# Antibody Fv binding to the transcriptional regulator SinR

An asparagine in a loop, able to form hydrogen bonds through both its backbone and its side chain, lay at the heart of this site. The target was SinR, a bacterial helix-turn-helix transcriptional regulator, and the binder was an antibody Fv with a heavy and a light chain. All structures and effects on binding described here were computed, not measured, and may be mistaken.

Target sequence: MAKVNVKEYREKKNYTLRQLARISGVAKSTISKVENGRCSPSINTLEKIAIGLNVRITDLFESDYK

Starting design: VH: QVQLQQSAAELARPGASVKMSCKASGYTFTYYQLHWVKQRPGQGLEWIGYILMFADYIEYNQNFKDKTTLTADKSSSTAYMQLNSLTSEDSAVYYCARANPRDPFAYWGQGTLVTVSA VL: DIVLTQSPASLAVSLGQRATISCRASESLIFLGINNLNWFQQTPGQPPKLLIYGASKLHSGVPARFSGSGSGTDFSLNIHPMEEDDTAMYFCQQSRKLPYTFGGGTKLEIK

This is the structural model for those sequences.
């Protein structure tokens, strides 16, 4: 199953959950659940987060099927 | 394709302010960071900050926080930078640049020359 | 802030020969296996142009005679064979962390 790397990239930028929520337009609670593995984000949610972090969508997860 | 058209050169006196523009075309303006960069003659390049209008976010380099004001008009796909309290140290070419993912300075405008003289 | 130190400040290279420009970072630019170091070319009166991203990846439309190497803190830009159109300033730039910073530049000329 795909592993999500959102926390690692957020921390690279020194963004708090609140800051990334402001940048990406994704709710803080949603980012927290994604980071903790408590929900599977849609591709559109990952795209918004990728826009906020200025990374590729494919940076935000690991899978043998990339 | 992606184009960034910057406003004309500015000649200003010390203590004045100038506001320059960067008109974006060929992409969805709100989806990409638009950065500003300063280049003084014989000096390196300095990052000023960016806008990301996806959620109306602005980031400043702390060294430019008090010197610059970054704004944008989403309806015209235009970013603006205002320089305040001009000194000779502000004489430079100022560029806007659009990011690609991972690459913050992928596409550049042609630059706006600001000359501050007494 | 991450300081990028380029050397040499100026370099003259004969047509057809190899030009090598160095960039040293004050701290590692690696994150999750990616080197966050880019190279730019700037000719007089023009904006910078992206050549290399991720230390070694050639940007679209850039001739194959340009190449980047290095990892961590030590990076190089190579131009081989040197052509007349390569006379320009060259800058390294890091995107590892804010504020983004640039090297001081290297002026490259035909000998």
């Amino acid at each position: 199953m795909a592993k999500v790397n959102v926390k690692e990239y957020r921390e690279k930028k020194n963004y708090t959950l609140r800051q990334l929520a402001r940048i990406s337009g994704v709710a803080k609670s949603t980012i927290s659940k994604v980071e903790n593995g408590r929900c599977s984000p849609s591709i559109n949610t990952l795209e918004k987060i990728a826009i906020g972090l200025n990374v590729r969508i494919t940076d935000l997860f690991e899978s043998d099927y990339k | 394709q992606v184009q960034l058209q910057q406003s004309a050169a500015e000649l200003a006196r010390p203590g004045a302010s100038v506001k320059m523009s960067c008109k974006a075309s060929g992409y969805t303006f709100t989806y990409y960071q638009l950065h500003w960069v300063k280049q003084r003659p014989g000096q390196g390049l300095e990052w000023i900050g960016y806008i990301l209008m996806f959620a109306d976010y602005i980031e400043y380099n702390q060294n430019f926080k008090d010197k610059t004001t970054l704004t944008a008009d989403k309806s015209s796909s235009t970013a603006y930078m205002q320089l305040n309290s001009l000194t000779s140290e502000d004489s430079a070419v100022y560029y806007c640049a659009r990011a690609n993912p991972r690459d913050p300075f992928a596409y550049w405008g042609q630059g706006t020359l600001v000359t501050v003289s007494a | 802030d991450i300081v990028l130190t380029q050397s040499p400040a100026s370099l003259a290279v004969s047509l057809g020969q190899r030009a090598t420009i160095s960039c040293r970072a004050s701290e590692s630019l690696i994150f999750l296996g990616i080197n966050n170091l880019n190279w730019f070319q700037q000719t007089p009166g023009q904006p910078p142009k992206l050549l290399i991203y991720g230390a070694s990846k050639l940007h679209s439309g850039v001739p194959a005679r340009f190449s980047g190497s290095g990892s961590g803190t030590d990076f190089s830009l190579n131009i081989h064979p040197m052509e007349e159109d390569d006379t320009a300033m060259y800058f390294c730039q890091q995107s590892r962390k804010l504020p983004y910073t640039f090297g001081g530049g290297t002026k490259l000329e035909i000998k």

Residues are numbered sequentially along each chain, not by an antibody numbering scheme. At the start, heavy CDR-H3 lay along target N54 and its neighbours V55, R56 and D59. Heavy CDR-H2 covered target Y15, I23, S24, K48 and I51, while the light chain faced the helix carrying target E8, Y9, K12 and K13. Each mutant was made from the working design, meaning the best so far, and compared with it.

## CDR-H2 and CDR-L1 against the target helices

Heavy L52Y, in CDR-H2, gave a much lower predicted affinity and was dropped. The leucine had rested against target I51, a simple pairing of aliphatic side chains. The mutant could not be placed reliably on SinR, so its contacts were unknown. A longer, stiffer ring with a polar tip may have been too much for the space.

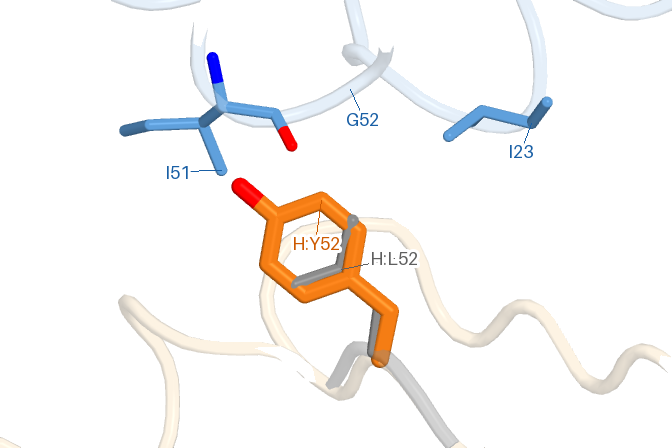
Heavy L52Y, laid onto the earlier design's pose near target I23, I51 and G52, with the old side chain gray, the new one orange and target residues blue. Only one of the repeated predictions is pictured each time, with dashes for its possible hydrogen bonds; a bond that most other predictions lack is treated as absent in the text.

Heavy Y50P, in the same loop, was expected to reduce affinity sharply and was not kept. The tyrosine had formed a hydrogen bond with target Y15, and no dependable binding mode emerged without it. Proline cannot supply that side-chain bond, and it also restricts the backbone, so either effect could have contributed.

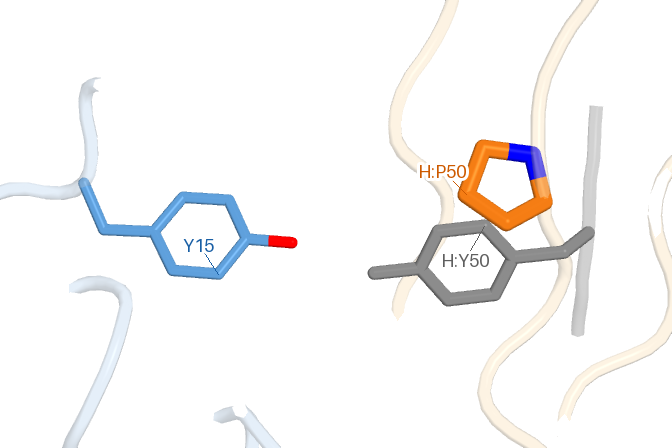
Heavy Y50P beside target Y15.

With heavy Y57W, also in CDR-H2, predicted affinity fell a long way, and the tyrosine stayed. Its ring had lain against target I23. Tryptophan is also aromatic, but it is broader and lacks the hydroxyl. The mutant's position on the target was uncertain, so a poor fit of the larger ring was only a possible explanation.

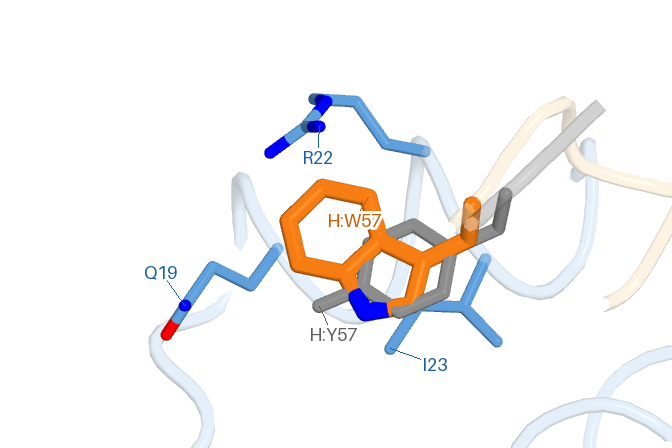
Heavy Y57W, laid onto the earlier design's pose near target Q19, R22 and I23.

Heavy Y50R was expected to reduce affinity greatly and was set aside. Arginine can donate hydrogen bonds, yet no convincing complex formed to show it replacing the tyrosine's bond to target Y15. Taken with the proline mutant, this suggested that the position depended on tyrosine's combination of a flat ring and a well-placed hydroxyl.

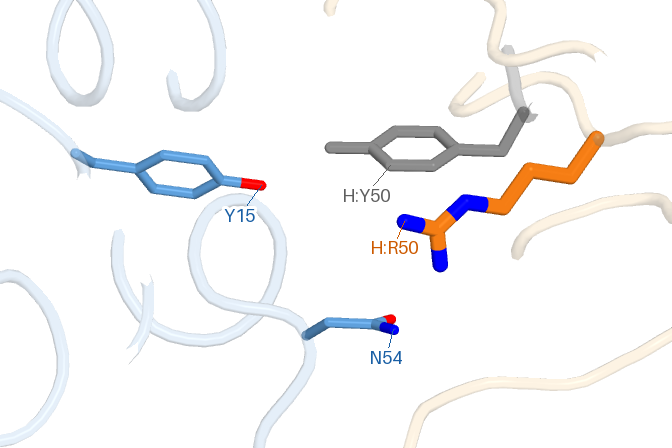
Heavy Y50R with target Y15 and N54.

Heavy Y57E and light R96T, the latter in CDR-L3, together gave a far lower predicted affinity, and neither was retained. Heavy Y57 had covered target I23, whereas light R96 had only grazed target K12. The model gave no trustworthy arrangement for the pair. Glutamate is a poor partner for isoleucine, and both replacements of heavy Y57 were consistent with a need for tyrosine there, but these two swaps could not be judged separately.

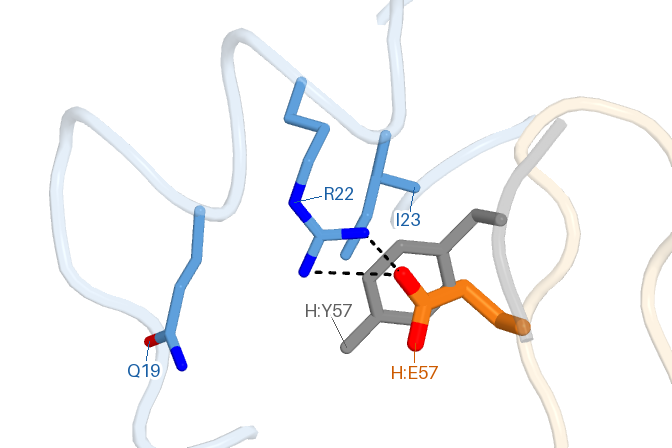
Heavy Y57E near target Q19, R22 and I23.

Predicted affinity was also much lower for heavy Y31I in CDR-H1 combined with light F31K in CDR-L1, so the starting design remained in place. Heavy Y31 had made only glancing contact with target I51, but light F31 had nestled against target E8, Y9 and K12. The mutant had no reliable placement. Exchanging that ring for a positive charge close to target K12 was a plausible cause, although the heavy swap may have shared the cost.

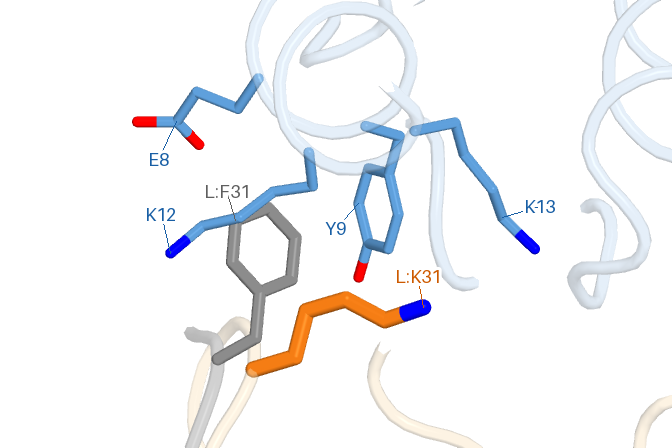
Light F31K with target E8, Y9, K12 and K13.

## The CDR3 loops and light CDR-L1 around target N54, K12 and K13

Light S95Y, in CDR-L3, was expected to enhance affinity, and this mutant became the working design. The serine had just brushed target K12, and the tyrosine made no consistent contact with SinR. The contacts therefore did not explain the gain. The ring may have supported the antibody's own loops, an indirect way for a residue to help an interface.

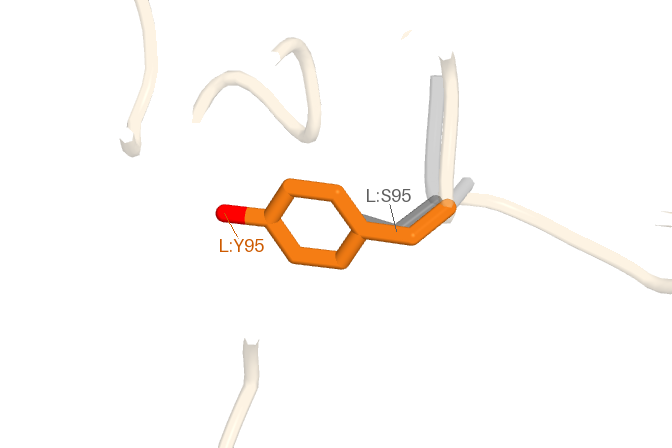
Light S95Y, with no target residue close enough to be drawn.

Heavy N100E, in CDR-H3, gave a higher predicted affinity and was carried forward. Both asparagine and glutamate formed a hydrogen bond to target N54 through their backbone, so that link survived the change of side chain. Elsewhere, heavy Y31 settled against target I51. The added negative charge might have suited a site rich in lysine and arginine, but the glutamate showed no salt bridge to the target.

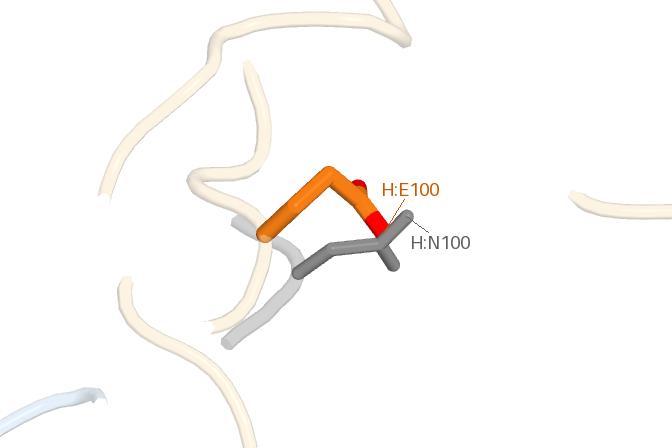
Heavy N100E, with no target residue close enough to be drawn.

Heavy D103A, further along CDR-H3, lowered predicted affinity and was rejected. The aspartate had formed a salt bridge with target K13 and a hydrogen bond with target N54, while alanine only skimmed N54. Heavy Y31 also left target I51. Light L32 gained contact with target N5, and light L98 with target K13 and Y15, but these apparently did not make up for a carboxylate that tied two parts of the site together.

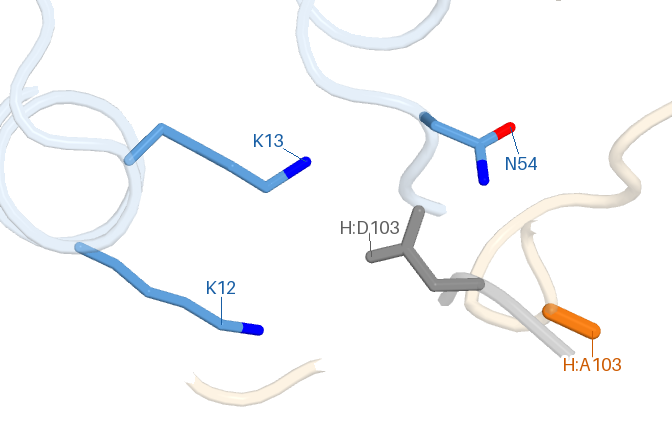
Heavy D103A with target K12, K13 and N54.

Light Y100N, in CDR-L3, left predicted affinity about the same, and the working design was unchanged. The tyrosine had been hydrogen-bonded to target K13, and the shorter asparagine had no lasting contact with SinR. That bond seemed to contribute little, perhaps because heavy D103 already offered the lysine a charged partner.

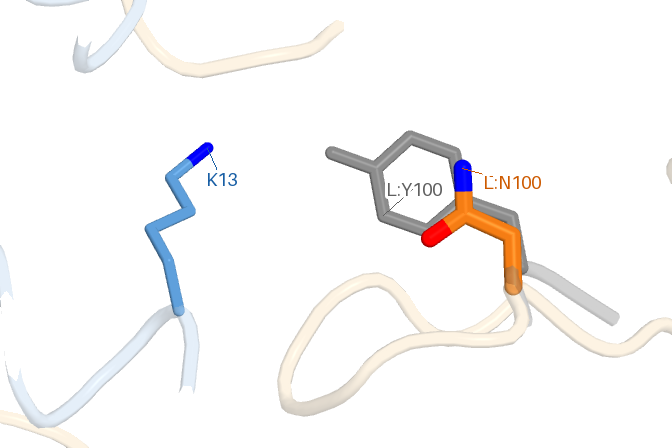
Light Y100N beside target K13.

For light N36Y, in CDR-L1, predicted affinity was essentially level, so the swap was not adopted. The asparagine's hydrogen bond to target K12 gave way to a ring lying against the lysine. Light R96 also closed in on target K12 and light L98 on target Y15, while heavy Y31 lost its contact with target I51. The gains and losses may have roughly cancelled.

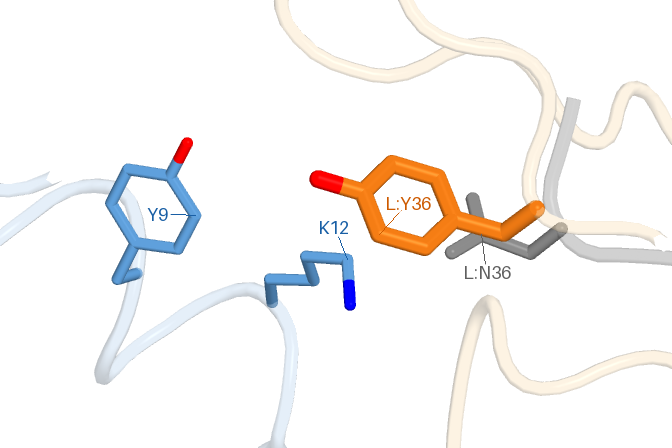
Light N36Y with target Y9 and K12.

## The rim at target I23 and the light-chain face

Heavy A55P, in CDR-H2, was expected to reduce affinity substantially and was discarded. The alanine had sat at the fringe of target R22, I23, S24 and G25. Proline pressed more closely against target I23 and S24, and light Y95 gained a backbone hydrogen bond to target K12, but heavy F54 lost its contact with target S24. The rigid proline may have reshaped the loop at the expense of its aromatic neighbour.

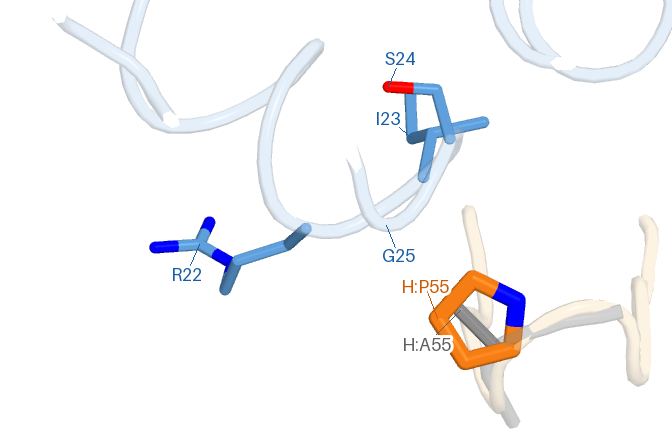
Heavy A55P beside target R22, I23, S24 and G25.

Light L32K in CDR-L1, paired with light Y100W in CDR-L3, raised predicted affinity, and both swaps entered the working design. The lysine kept the leucine's contact with target Y9 and added a salt bridge to target E8, a natural use of a long hydrocarbon stem with a charged tip. The tryptophan lay against target K13 in place of the tyrosine's hydrogen bond. Light Y95 also gained a backbone hydrogen bond to target K12, and light L98 met target Y15. Neither swap was tested alone, so the credit belonged to the pair.

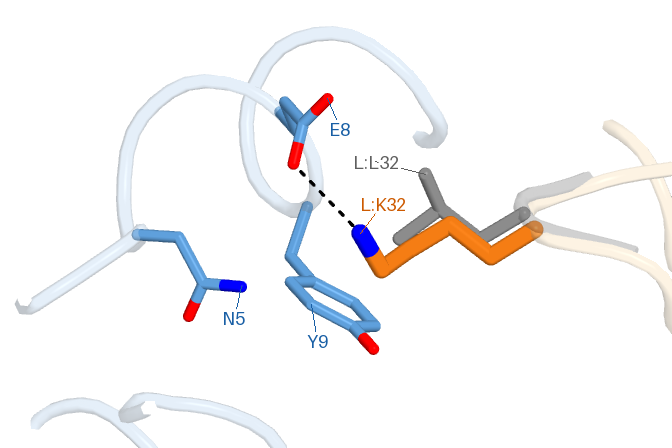
Light L32K with target N5, E8 and Y9.

Combining heavy A55G with light N36Y gave a much lower predicted affinity, and both were left out. Glycine kept only faint contact with target R22 and I23, while the tyrosine again traded a hydrogen bond to target K12 for side-by-side contact. Light N36Y had been neutral alone, which cast suspicion on the glycine, though the light chain had changed since that test. Glycine loosens a backbone and proline locks it, so both mutants at heavy position 55 were consistent with a loop shape that suited alanine.

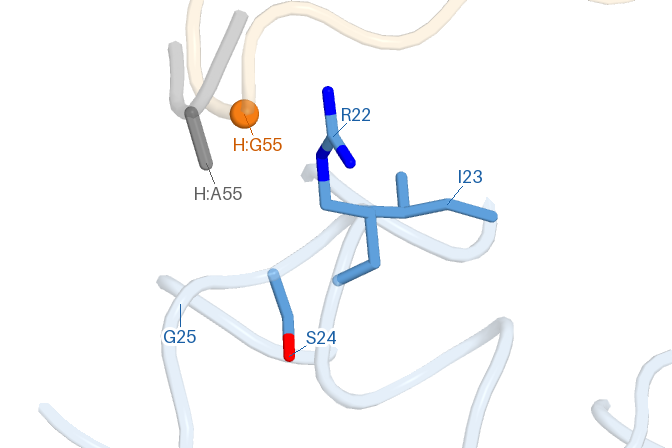
Heavy A55G beside target R22, I23, S24 and G25.

## Light-chain loops on and off the interface

Light H59F, in CDR-L2, made no clear difference to predicted affinity and was not taken up. Neither histidine nor phenylalanine held a contact with SinR, so the more hydrophobic ring had no evident partner on the target.

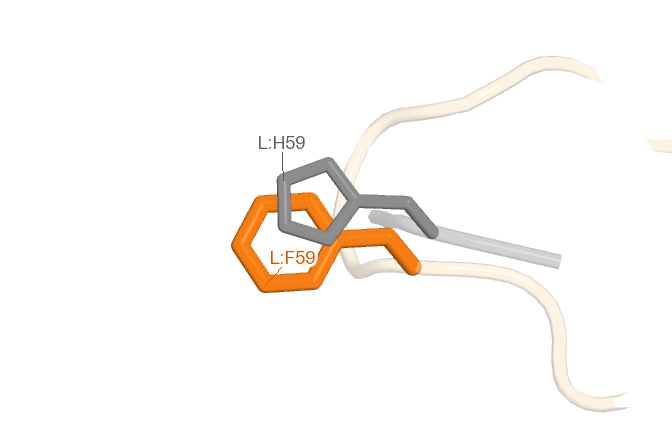
Light H59F, with no target residue close enough to be drawn.

Light N36Y together with light L98T, in CDR-L3, was expected to reduce affinity severely, and the working design stood. The tyrosine again leaned on target K12 without the hydrogen bond, and threonine lost the leucine's contact with target Y15. Heavy E59 gained a hydrogen bond to target Y15, but light R96 moved against the similarly charged target K12. Heavy P101 lost contact with target R56, light W100 left target K13, and the backbone bond from light Y95 to target K12 disappeared. Losing the hydrophobic cover on target Y15 may have started this broad shift, although the threonine swap was not isolated.

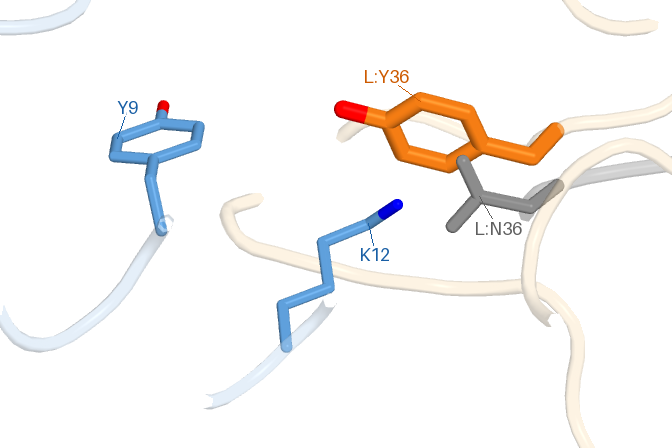
Light N36Y, from the double mutant, with target Y9 and K12.

Predicted affinity was lower with light N36M, so asparagine was retained. Methionine lay against target K12 but gave up the hydrogen bond. Tyrosine had lost the same bond at no evident cost in an earlier background, where it brought additional contacts nearby. Methionine brought none, which may have left the loss uncompensated.

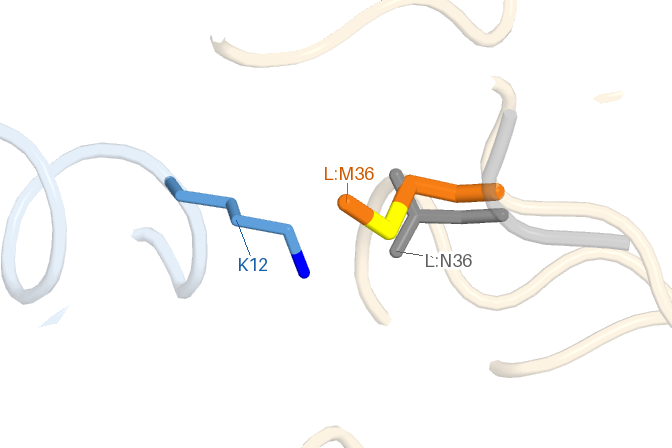
Light N36M beside target K12.

Light L98F was expected to leave affinity roughly unchanged and was not kept. Phenylalanine contacted target Y15 as leucine had, although the light Y95 backbone bond to target K12 and the light W100 contact with target K13 were lost. The position appeared to accept either hydrophobic side chain, with no net benefit from the larger one.

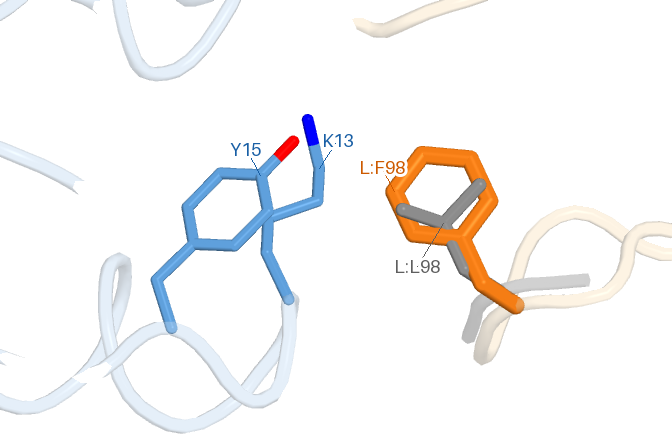
Light L98F with target K13 and Y15.

## The resulting interface

The best design overall carried heavy N100E and light L32K, S95Y and Y100W. Its predicted affinity was far higher than that of the starting design, and its interface was modelled with confidence.

Final design: VH: QVQLQQSAAELARPGASVKMSCKASGYTFTYYQLHWVKQRPGQGLEWIGYILMFADYIEYNQNFKDKTTLTADKSSSTAYMQLNSLTSEDSAVYYCARAEPRDPFAYWGQGTLVTVSA VL: DIVLTQSPASLAVSLGQRATISCRASESLIFKGINNLNWFQQTPGQPPKLLIYGASKLHSGVPARFSGSGSGTDFSLNIHPMEEDDTAMYFCQQYRKLPWTFGGGTKLEIK

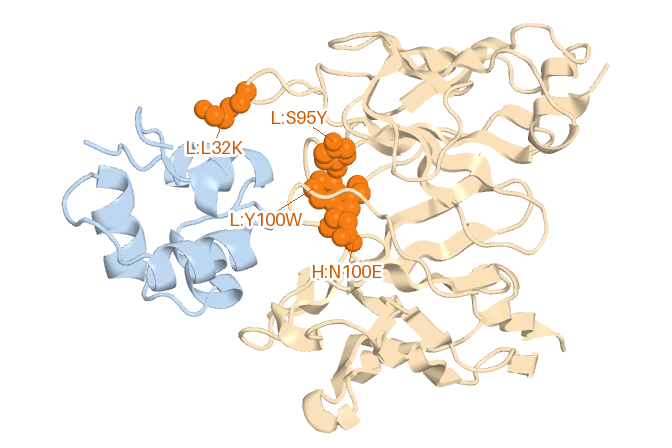
The whole final complex, with the target pale blue, the binder pale orange and the side chains that differ from the start shown as orange spheres.

## What the SinR site wanted

The predictions favored a polar grip on target N54, with backbone hydrogen bonds from heavy E100 and R102 and a carboxylate at heavy position 103 that also paired with target K13. Heavy R102 formed a salt bridge to target D59, though it was never varied. In CDR-H2 they favored leucine at heavy 52 against target I51, tyrosine at heavy 50 for target Y15, tyrosine at heavy 57 over target I23, and alanine at heavy 55. Heavy F54, also untested, covered target S24, K48 and I51.

On the light chain, the favored arrangement had a ring at position 31 against target E8, Y9 and K12, asparagine at 36 bonding to target K12, and leucine or phenylalanine at 98 against target Y15. Lysine at light 32, reaching target E8, was favored jointly with tryptophan at light 100. Tyrosine at light 95 and glutamate at heavy 100 each helped, for reasons the contacts left unclear.

The changes to avoid were larger rings at heavy 52 or 57, replacement of heavy Y50, proline and probably glycine at heavy 55, removal of the heavy D103 carboxylate, and methionine at light 36. Charged or polar replacements for heavy Y57, light F31 and light L98 also fared badly in the predictions, though each was seen only alongside another swap.